A leucine on one of the target's helices sits where two helices of the starting binder converge, with a tyrosine beside it and a threonine a turn further on. The target is a putative phage-associated protein from Butyricimonas faecihominis, and the binder is an 85-residue minibinder.

Target: MKSEAIALANYFVDLAKRDNKPLRQWGLMKRVYITYGFYLALYDKSILDPTVDRVEAWDKGPVITTVQEQFKYYKGDITGKASIGDETPELTDNSVKAVADMVWKRYTGYTDQQLVDLLHREGTPWSLCYRKGANATIPDLYTKTYYLKIVENLRARKANEQ

Starting binder: MDKRDRQKLLVLMLALVLEAARRNGMSIDEAIEEVEKRPGDYAKEVFKRNGIDEETADKLVRLIEEQFSSQKQSIKNKWNTPVKH

Predicted starting complex, target first:
């Protein structure tokens, strides 16, 4: 499957511009990872291509390496989309857009540090895999299992609310 | 085995149960009992489908075969513990 990682990152740049909200490289990264996690749980499919994308445990949380490579030079607010050659990747799959929209809305009030803290909690895929200096792989199976639990919690809460 | 390795193994066993539940249309409790019948076979299939290398998969399969039955309540508890996210 073709990687959607950069297209998803660009979609969040669009949402940030739409909502007049600042977006920095680490906040972008965490939103892409969280979307990847929810998509695994909801669709039993990855938006990543393991031949080009790696998911790694860094000091500041999970990293999708292709997104990091495109946005790493931003020291402040992200002002534009990433291009690959002559193309600016864009999401065309409505299911990926829908999950991205949900993630954007759910975490719109979170600072970058709050997202980092969320992903660093004990029991998270990052916490299970992280070793200082190792950039250790976070396997899809750990992320999928974690986000399946989150999806189930959200479904149970919604059912109770009627 | 240290705490982190135990938690990793527990997550993998829960992943087997969740996959069995999904594929067979069964409850988590039913899936735990189903996986217990052949935990190594379930692990081999899930690890192959998820691209885990053969050497790593062989080691994990042996651990799961050894420990699945004793960890059934821990698996259930892991699933039933709320995650705030």
């Amino acid at each position: 499957m073709k990687s959607e990682a950069i297209a998803l990152a660009n979609y969040f740049v669009d949402l940030a511009k739409r909502d007049n909200k600042p977006l920095r490289q680490w906040g972008l990264m965490k939103r892409v990872y969280i979307t990847y996690g929810f998509y695994l749980a909801l669709y039993d499919k990855s938006i990543l291509d393991p031949t080009v994308d790696r998911v790694e445990a860094w000091d500041k949380g999970p990293v999708i390496t292709t997104v990091q490579e495109q946005f790493k030079y931003y020291k402040g607010d992200i002002t534009g989309k990433a291009s690959i050659g002559d193309e600016t990747p864009e999401l065309t799959d409505n299911s990926v857009k829908a999950v991205a929209d949900m993630v954007w809305k759910r975490y719109t009030g979170y600072t970058d540090q709050q997202l980092v803290d969320l992903l660093h909690r004990e029991g998270t895929p990052w916490s299970l895999c992280y070793r200082k200096g190792a950039n250790a792989t976070i396997p899809d199976l750990y992320t999928k299992t974690y986000y399946l639990k989150i999806v189930e919690n959200l479904r149970a809460r919604k059912a109770n609310e009627q | 085995m240290d705490k982190r390795d135990r938690q990793k193994l527990l997550v993998l066993m829960l992943a087997l149960v969740l996959e069995a539940a999904r594929r067979n249309g069964m409850s988590i409790d039913e899936a735990i009992e189903e996986v217990e019948k052949r935990p190594g076979d379930y692990a081999k299939e899930v690890f192959k489908r998820n691209g885990i290398d053969e050497e790593t998969a062989d080691k994990l399969v042996r651990l799961i075969e050894e420990q699945f039955s004793s960890q059934k309540q821990s698996i259930k508890n892991k699933w039933n513990t709320p995650v705030k996210h």

That leucine is target L141, and its neighbours are Y142 and T145. Below, D44 and all residues numbered above 100 belong to the target, and the rest to the binder. Each round mutates the parent, the best design so far. Every structure, and every verdict on whether binding rises, falls or holds, comes from computation rather than measurement.

## Round 1

Would K8M+L12W be preferred over the parent for engaging the target?

Prediction: No, the parent binds far better. In binder helix 1, M8 keeps K8's contact with target Y142 but loses the packing and backbone hydrogen bond to L128. W12 retains leucine's partners, L141 and Y142, and reaches P139. However, binder V46 and F47 leave L141, suggesting that the bulky ring displaces them.

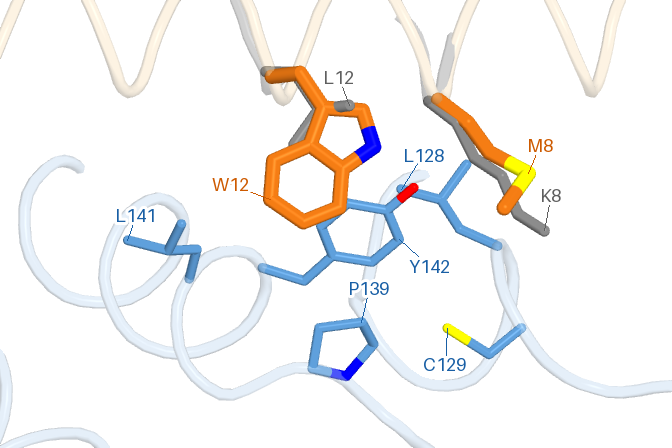
K8M+L12W near target L128, P139, L141 and Y142, with old side chains gray, new ones orange and target residues blue. In every panel, a dashed line is a polar contact in that particular model; the text counts only contacts that most of the models share.

## Round 2

True or false: compared with the parent, L12D+A15V changes binding very little.

Prediction: False; binding deteriorates sharply. D12 hydrogen-bonds to target Y142 but gives up L141, which V15, a turn along helix 1, now packs against. Binder L11's predecessor V11 loses T145, and L18 loses L148. Either a charge beside a hydrophobic patch or crowding at position 15 could be responsible.

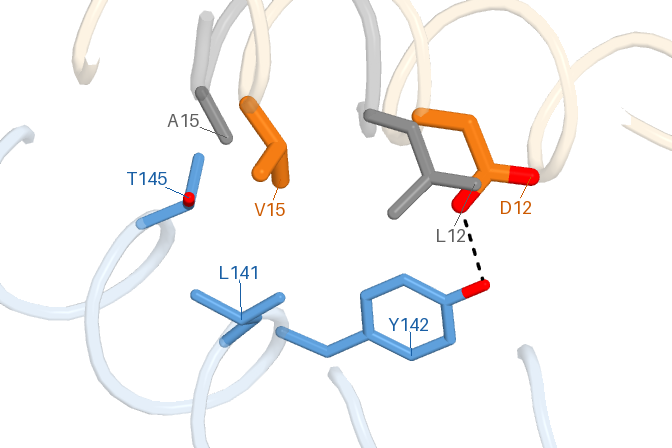
L12D+A15V near target L141, Y142 and T145.

## Round 3

Is this binder improved by A15E+L18N?

Prediction: It appears not; binding worsens greatly. Where A15 only grazed the target, E15 packs on L141, pairs with K144 and hydrogen-bonds to T145. N18 gives up leucine's packing on L148. Binder R4 and K8 also lose packing on L128, so the larger residue at 15 may shift the helix.

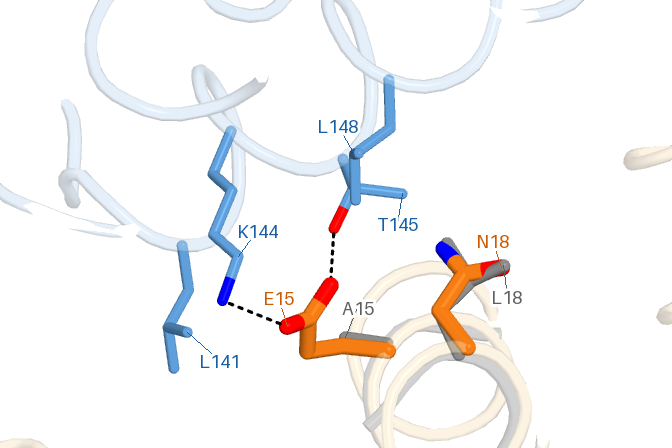
A15E+L18N near target L141, K144, T145 and L148.

## Round 4

Does the K8D+V46L variant lose affinity for the target?

Prediction: Yes, a great deal. In the parent, K8 contacts target L128 and Y142, while V46, in helix 3, rests on L141. The variant's placement is too uncertain to show new contacts or to single out either mutation.

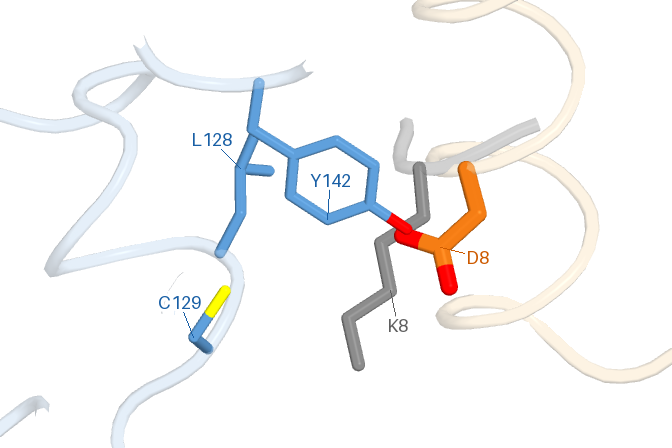
K8D near target L128, C129 and Y142.

## Round 5

Would L12F+N80M be favored over the parent?

Prediction: No, the parent binds much better. F12 covers target L141 and Y142 as leucine did, and in helix 4, M80 loses only a glancing contact with K149. Elsewhere, the K3 salt bridge to E122 and the V83 hydrogen bond to N153 disappear. The ring may fit poorly, though its effect is not isolated.

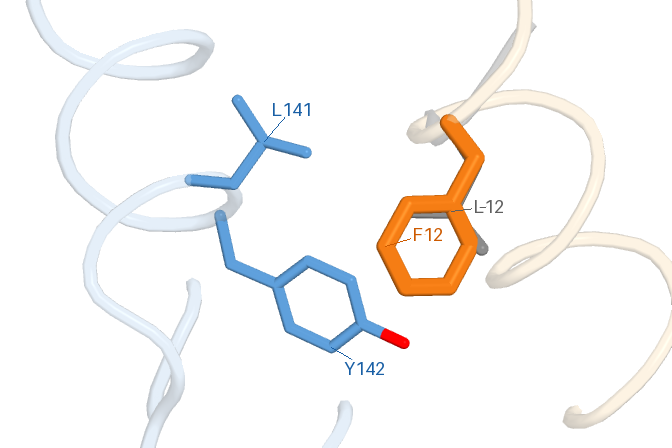
L12F beside target L141 and Y142.

## Round 6

True or false: R4T+L12Y leaves binding much as it is.

Prediction: False; binding falls steeply. Near the start of helix 1, R4 packs on target L128 and hydrogen-bonds to the Y130 backbone, whereas the shorter T4 scarcely reaches L128. Y12 keeps L141 and Y142, but salt bridges to E122 and D44 are lost. Both the lost reach and the added bulk may contribute.

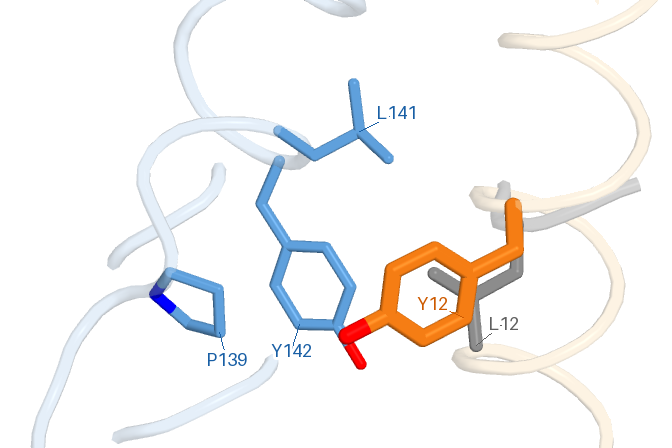
L12Y near target P139, L141 and Y142.

## Round 7

Does V11L improve this binder?

Prediction: It appears so. L11, in helix 1, packs on target Y142 and T145, as valine did. Binder Q7 now hydrogen-bonds to E122 and touches L128, and A15 settles against T145. Leucine's longer side chain and greater helix propensity may seat the helix better. V11L is carried into the new parent.

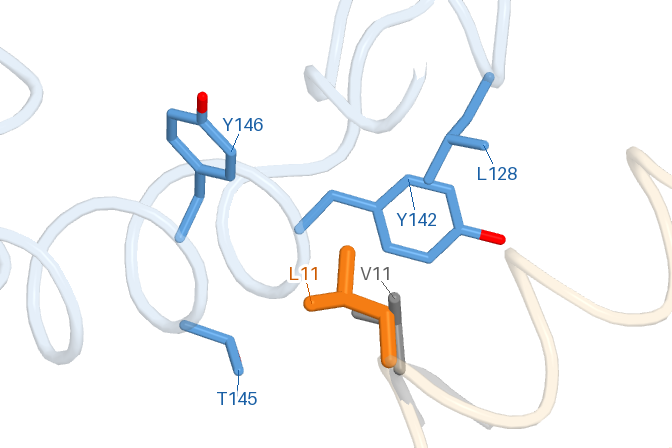
V11L near target L128, Y142, T145 and Y146.

## Round 8

Does R4S+L12S cost the binder affinity?

Prediction: Yes, the loss is large. S4 keeps a hydrogen bond to the target L128 backbone, but loses arginine's packing there and its bond to Y130. S12 leaves L141 and only brushes Y142. Both serines remove nonpolar surface, which probably outweighs a new salt bridge from binder E19 to K144.

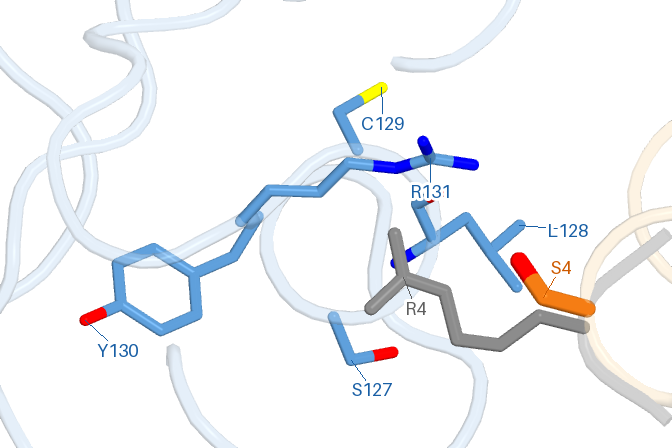
R4S near target S127, L128, Y130 and R131.

## Round 9

Would V83T engage the target better than the parent?

Prediction: No; neither binds appreciably better. In the binder's tail, T83 preserves valine's packing on target Y146 and I150 and its backbone hydrogen bond to N153. Packing on K149 becomes a hydrogen bond. The similar shapes likely make this an even trade, and the parent stays.

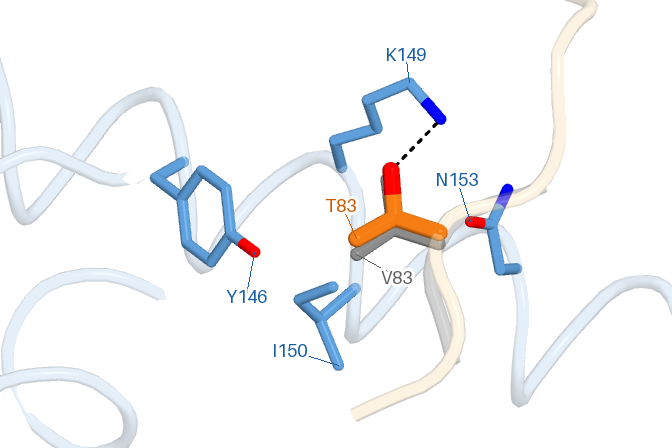
V83T among target Y146, K149, I150 and N153.

## Round 10

True or false: K8E+L18A has little effect on binding.

Prediction: True. E8 loses lysine's contacts with target L128 but keeps packing on Y142 and adds a hydrogen bond to it. A18 largely withdraws from L148. Either the long side chains at 8 and 18 are dispensable or the changes offset each other. Neither mutation is kept.

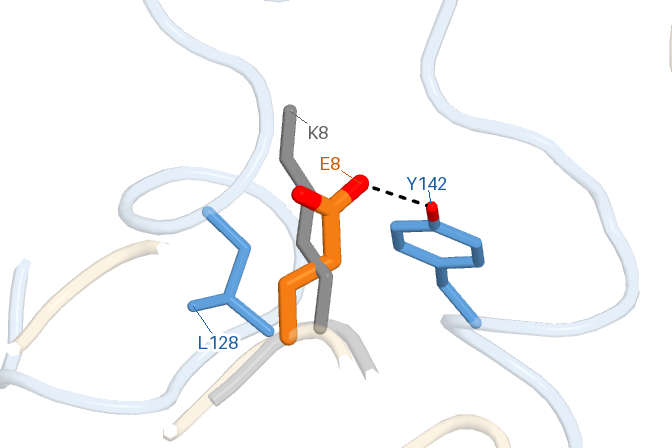
K8E near target L128 and Y142.

## Round 11

Is the binder improved by Q7V?

Prediction: It appears not; binding worsens. V7, in helix 1, still packs on target L128 but cannot make glutamine's hydrogen bond to E122. A nonpolar residue that branches close to the backbone may suit neither the nearby acid nor the helix.

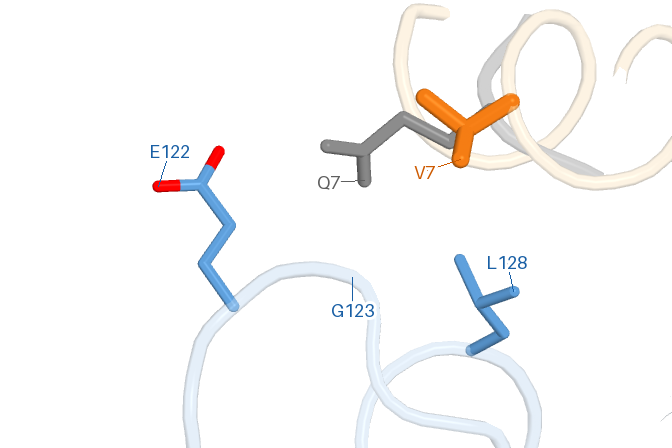
Q7V near target E122, G123 and L128.

## Round 12

Does the L11I variant lose affinity?

Prediction: Yes, affinity drops. I11 touches target Y142 and T145 just as leucine does, but binder Q7 loses its bond to E122. Isoleucine, like the original valine, branches at the beta carbon, so shape appears to matter here beyond size.

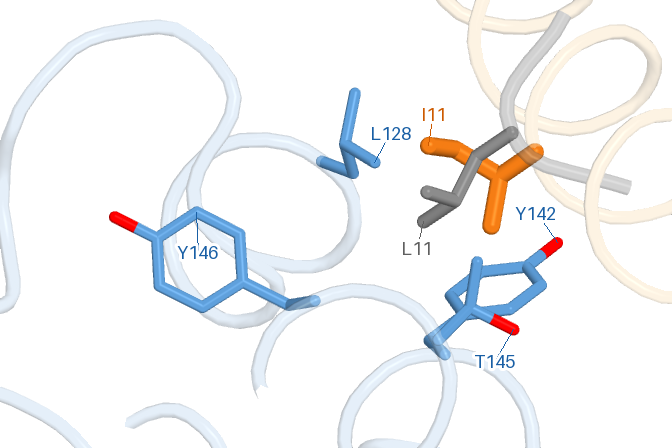
L11I near target L128, Y142, T145 and Y146.

## Round 13

Would F47D be preferred over the parent?

Prediction: No, the parent binds far better. F47, in helix 3, packs on target L141, while D47 finds no lasting partner. Binder L12 also loses L141, and hydrogen bonds to E122 and K149 break. The ring probably holds together a hydrophobic cluster that a small, charged residue cannot sustain.

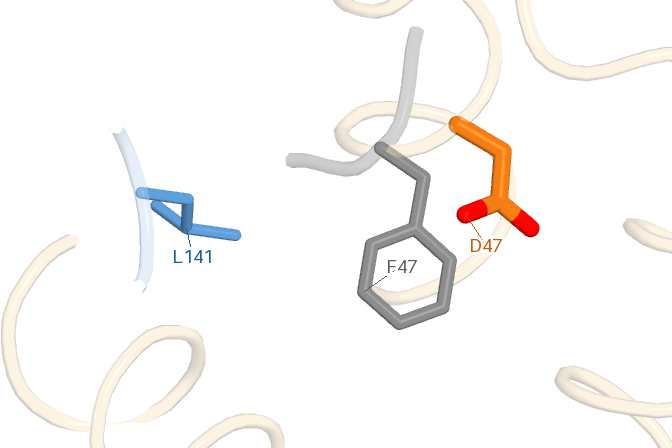
F47D beside target L141.

## Round 14

True or false: relative to the parent, K8T+R22K barely alters binding.

Prediction: False; binding improves. T8 keeps the packing on target Y142 and lets go of L128. Further along helix 1, K22 forms a salt bridge with D44, which R22 hardly reaches in this parent. That pairing may help, but the mutations' shares cannot be separated. Both join V11L in the new parent.

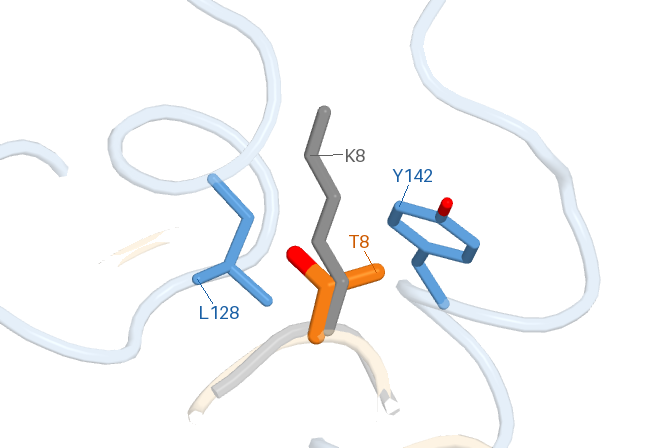
K8T near target L128 and Y142.

## Round 15

Does Q7N make this a better binder?

Prediction: It appears not; little changes. The shorter N7 loses the hydrogen bond to target E122, while binder K3 gains packing there. That bond therefore seems dispensable, and valine's earlier cost may reflect its branching or nonpolar character. Q7 stays.

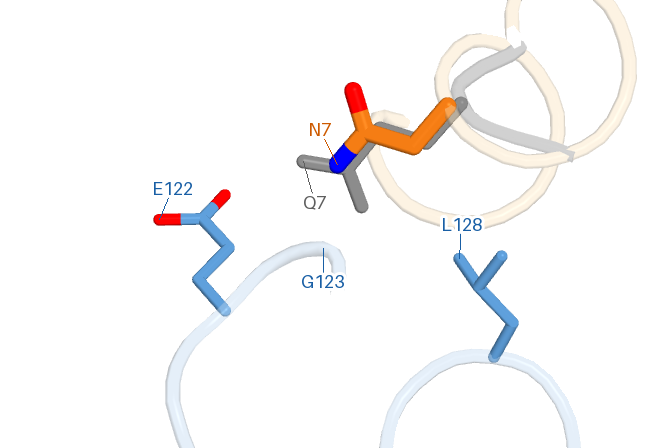
Q7N near target E122, G123 and L128.

## Round 16

Is affinity lost with K3I?

Prediction: No, it is roughly preserved. At the start of helix 1, I3 gives up lysine's salt bridge with target E122, and binder Q7 takes over packing on L128 from R4. A salt bridge at the interface's edge may be worth little because water competes for both charges. K3 is retained.

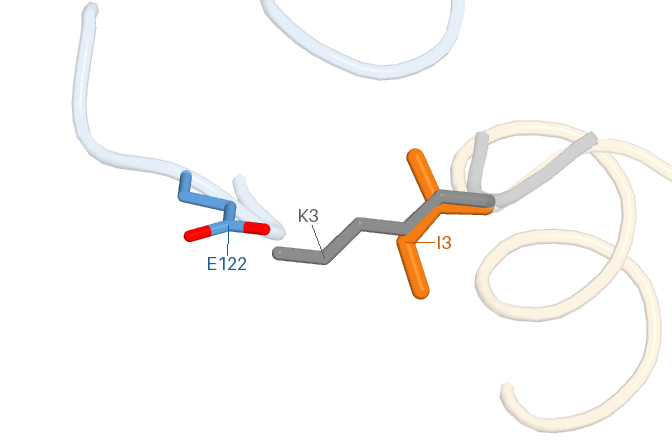
K3I beside target E122.

## Round 17

Would A15Q be chosen over the parent for engaging the target?

Prediction: No, the parent binds much better. Q15 keeps alanine's contacts with target L141 and T145 and adds a hydrogen bond to T145. Yet binder L14 loses T145, K22 loses D44, and V83 loses its bond to N153. A larger residue probably wedges the helices apart, consistent with the earlier valine and glutamate variants.

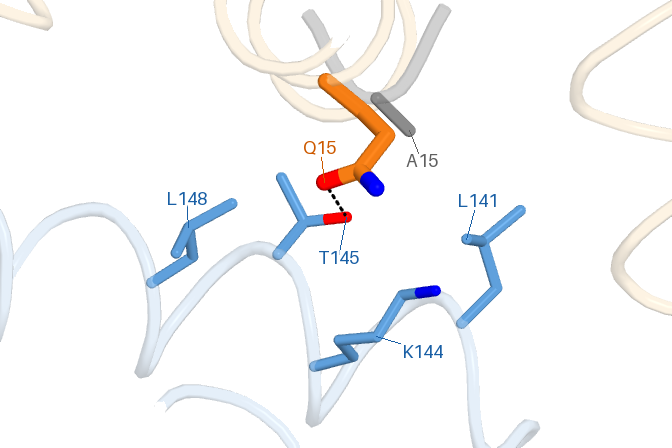
A15Q near target L141, K144, T145 and L148.

## What this target wants

The best design overall carries K8T+V11L+R22K. It is predicted to bind far better than the start, with a confidently modelled interface.

Final binder: MDKRDRQTLLLLMLALVLEAAKRNGMSIDEAIEEVEKRPGDYAKEVFKRNGIDEETADKLVRLIEEQFSSQKQSIKNKWNTPVKH

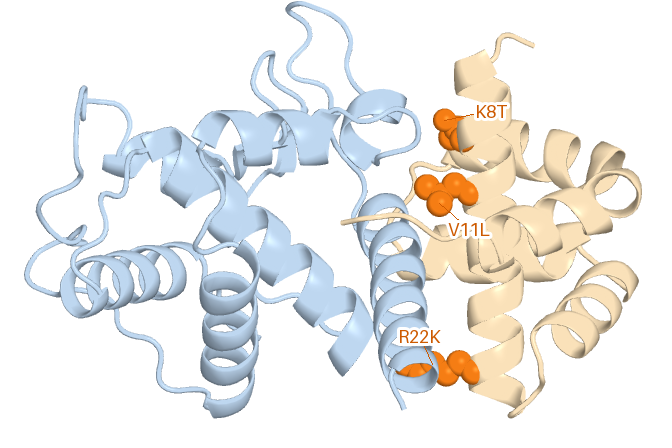
The final complex, with the target pale blue, the binder pale orange and side chains that differ from the start as orange spheres.

The predictions favor a close hydrophobic fit over target L141, Y142 and T145. They prefer leucine to beta-branched residues at binder position 11, alanine at 15, and phenylalanine over aspartate at 47. Leucine also looks best at 12, although its aromatic, acidic and small polar replacements always came with a second mutation.

Around this core, they favor T8 against Y142 together with K22 opposite D44, and a polar amide at 7. R4 is worth keeping against the target's L128 and Y130, though it was never changed alone. Positions 3 and 83 tolerate isoleucine and threonine, respectively. Binder W79 lies on L148, K149 and E152, and H85 contacts R106, Y107, L118, Y147 and I150, but neither was varied.

Above all, the predictions argue against extra bulk at 15 and against trading the nonpolar contacts around L141 for charge, even when a new hydrogen bond comes with the change.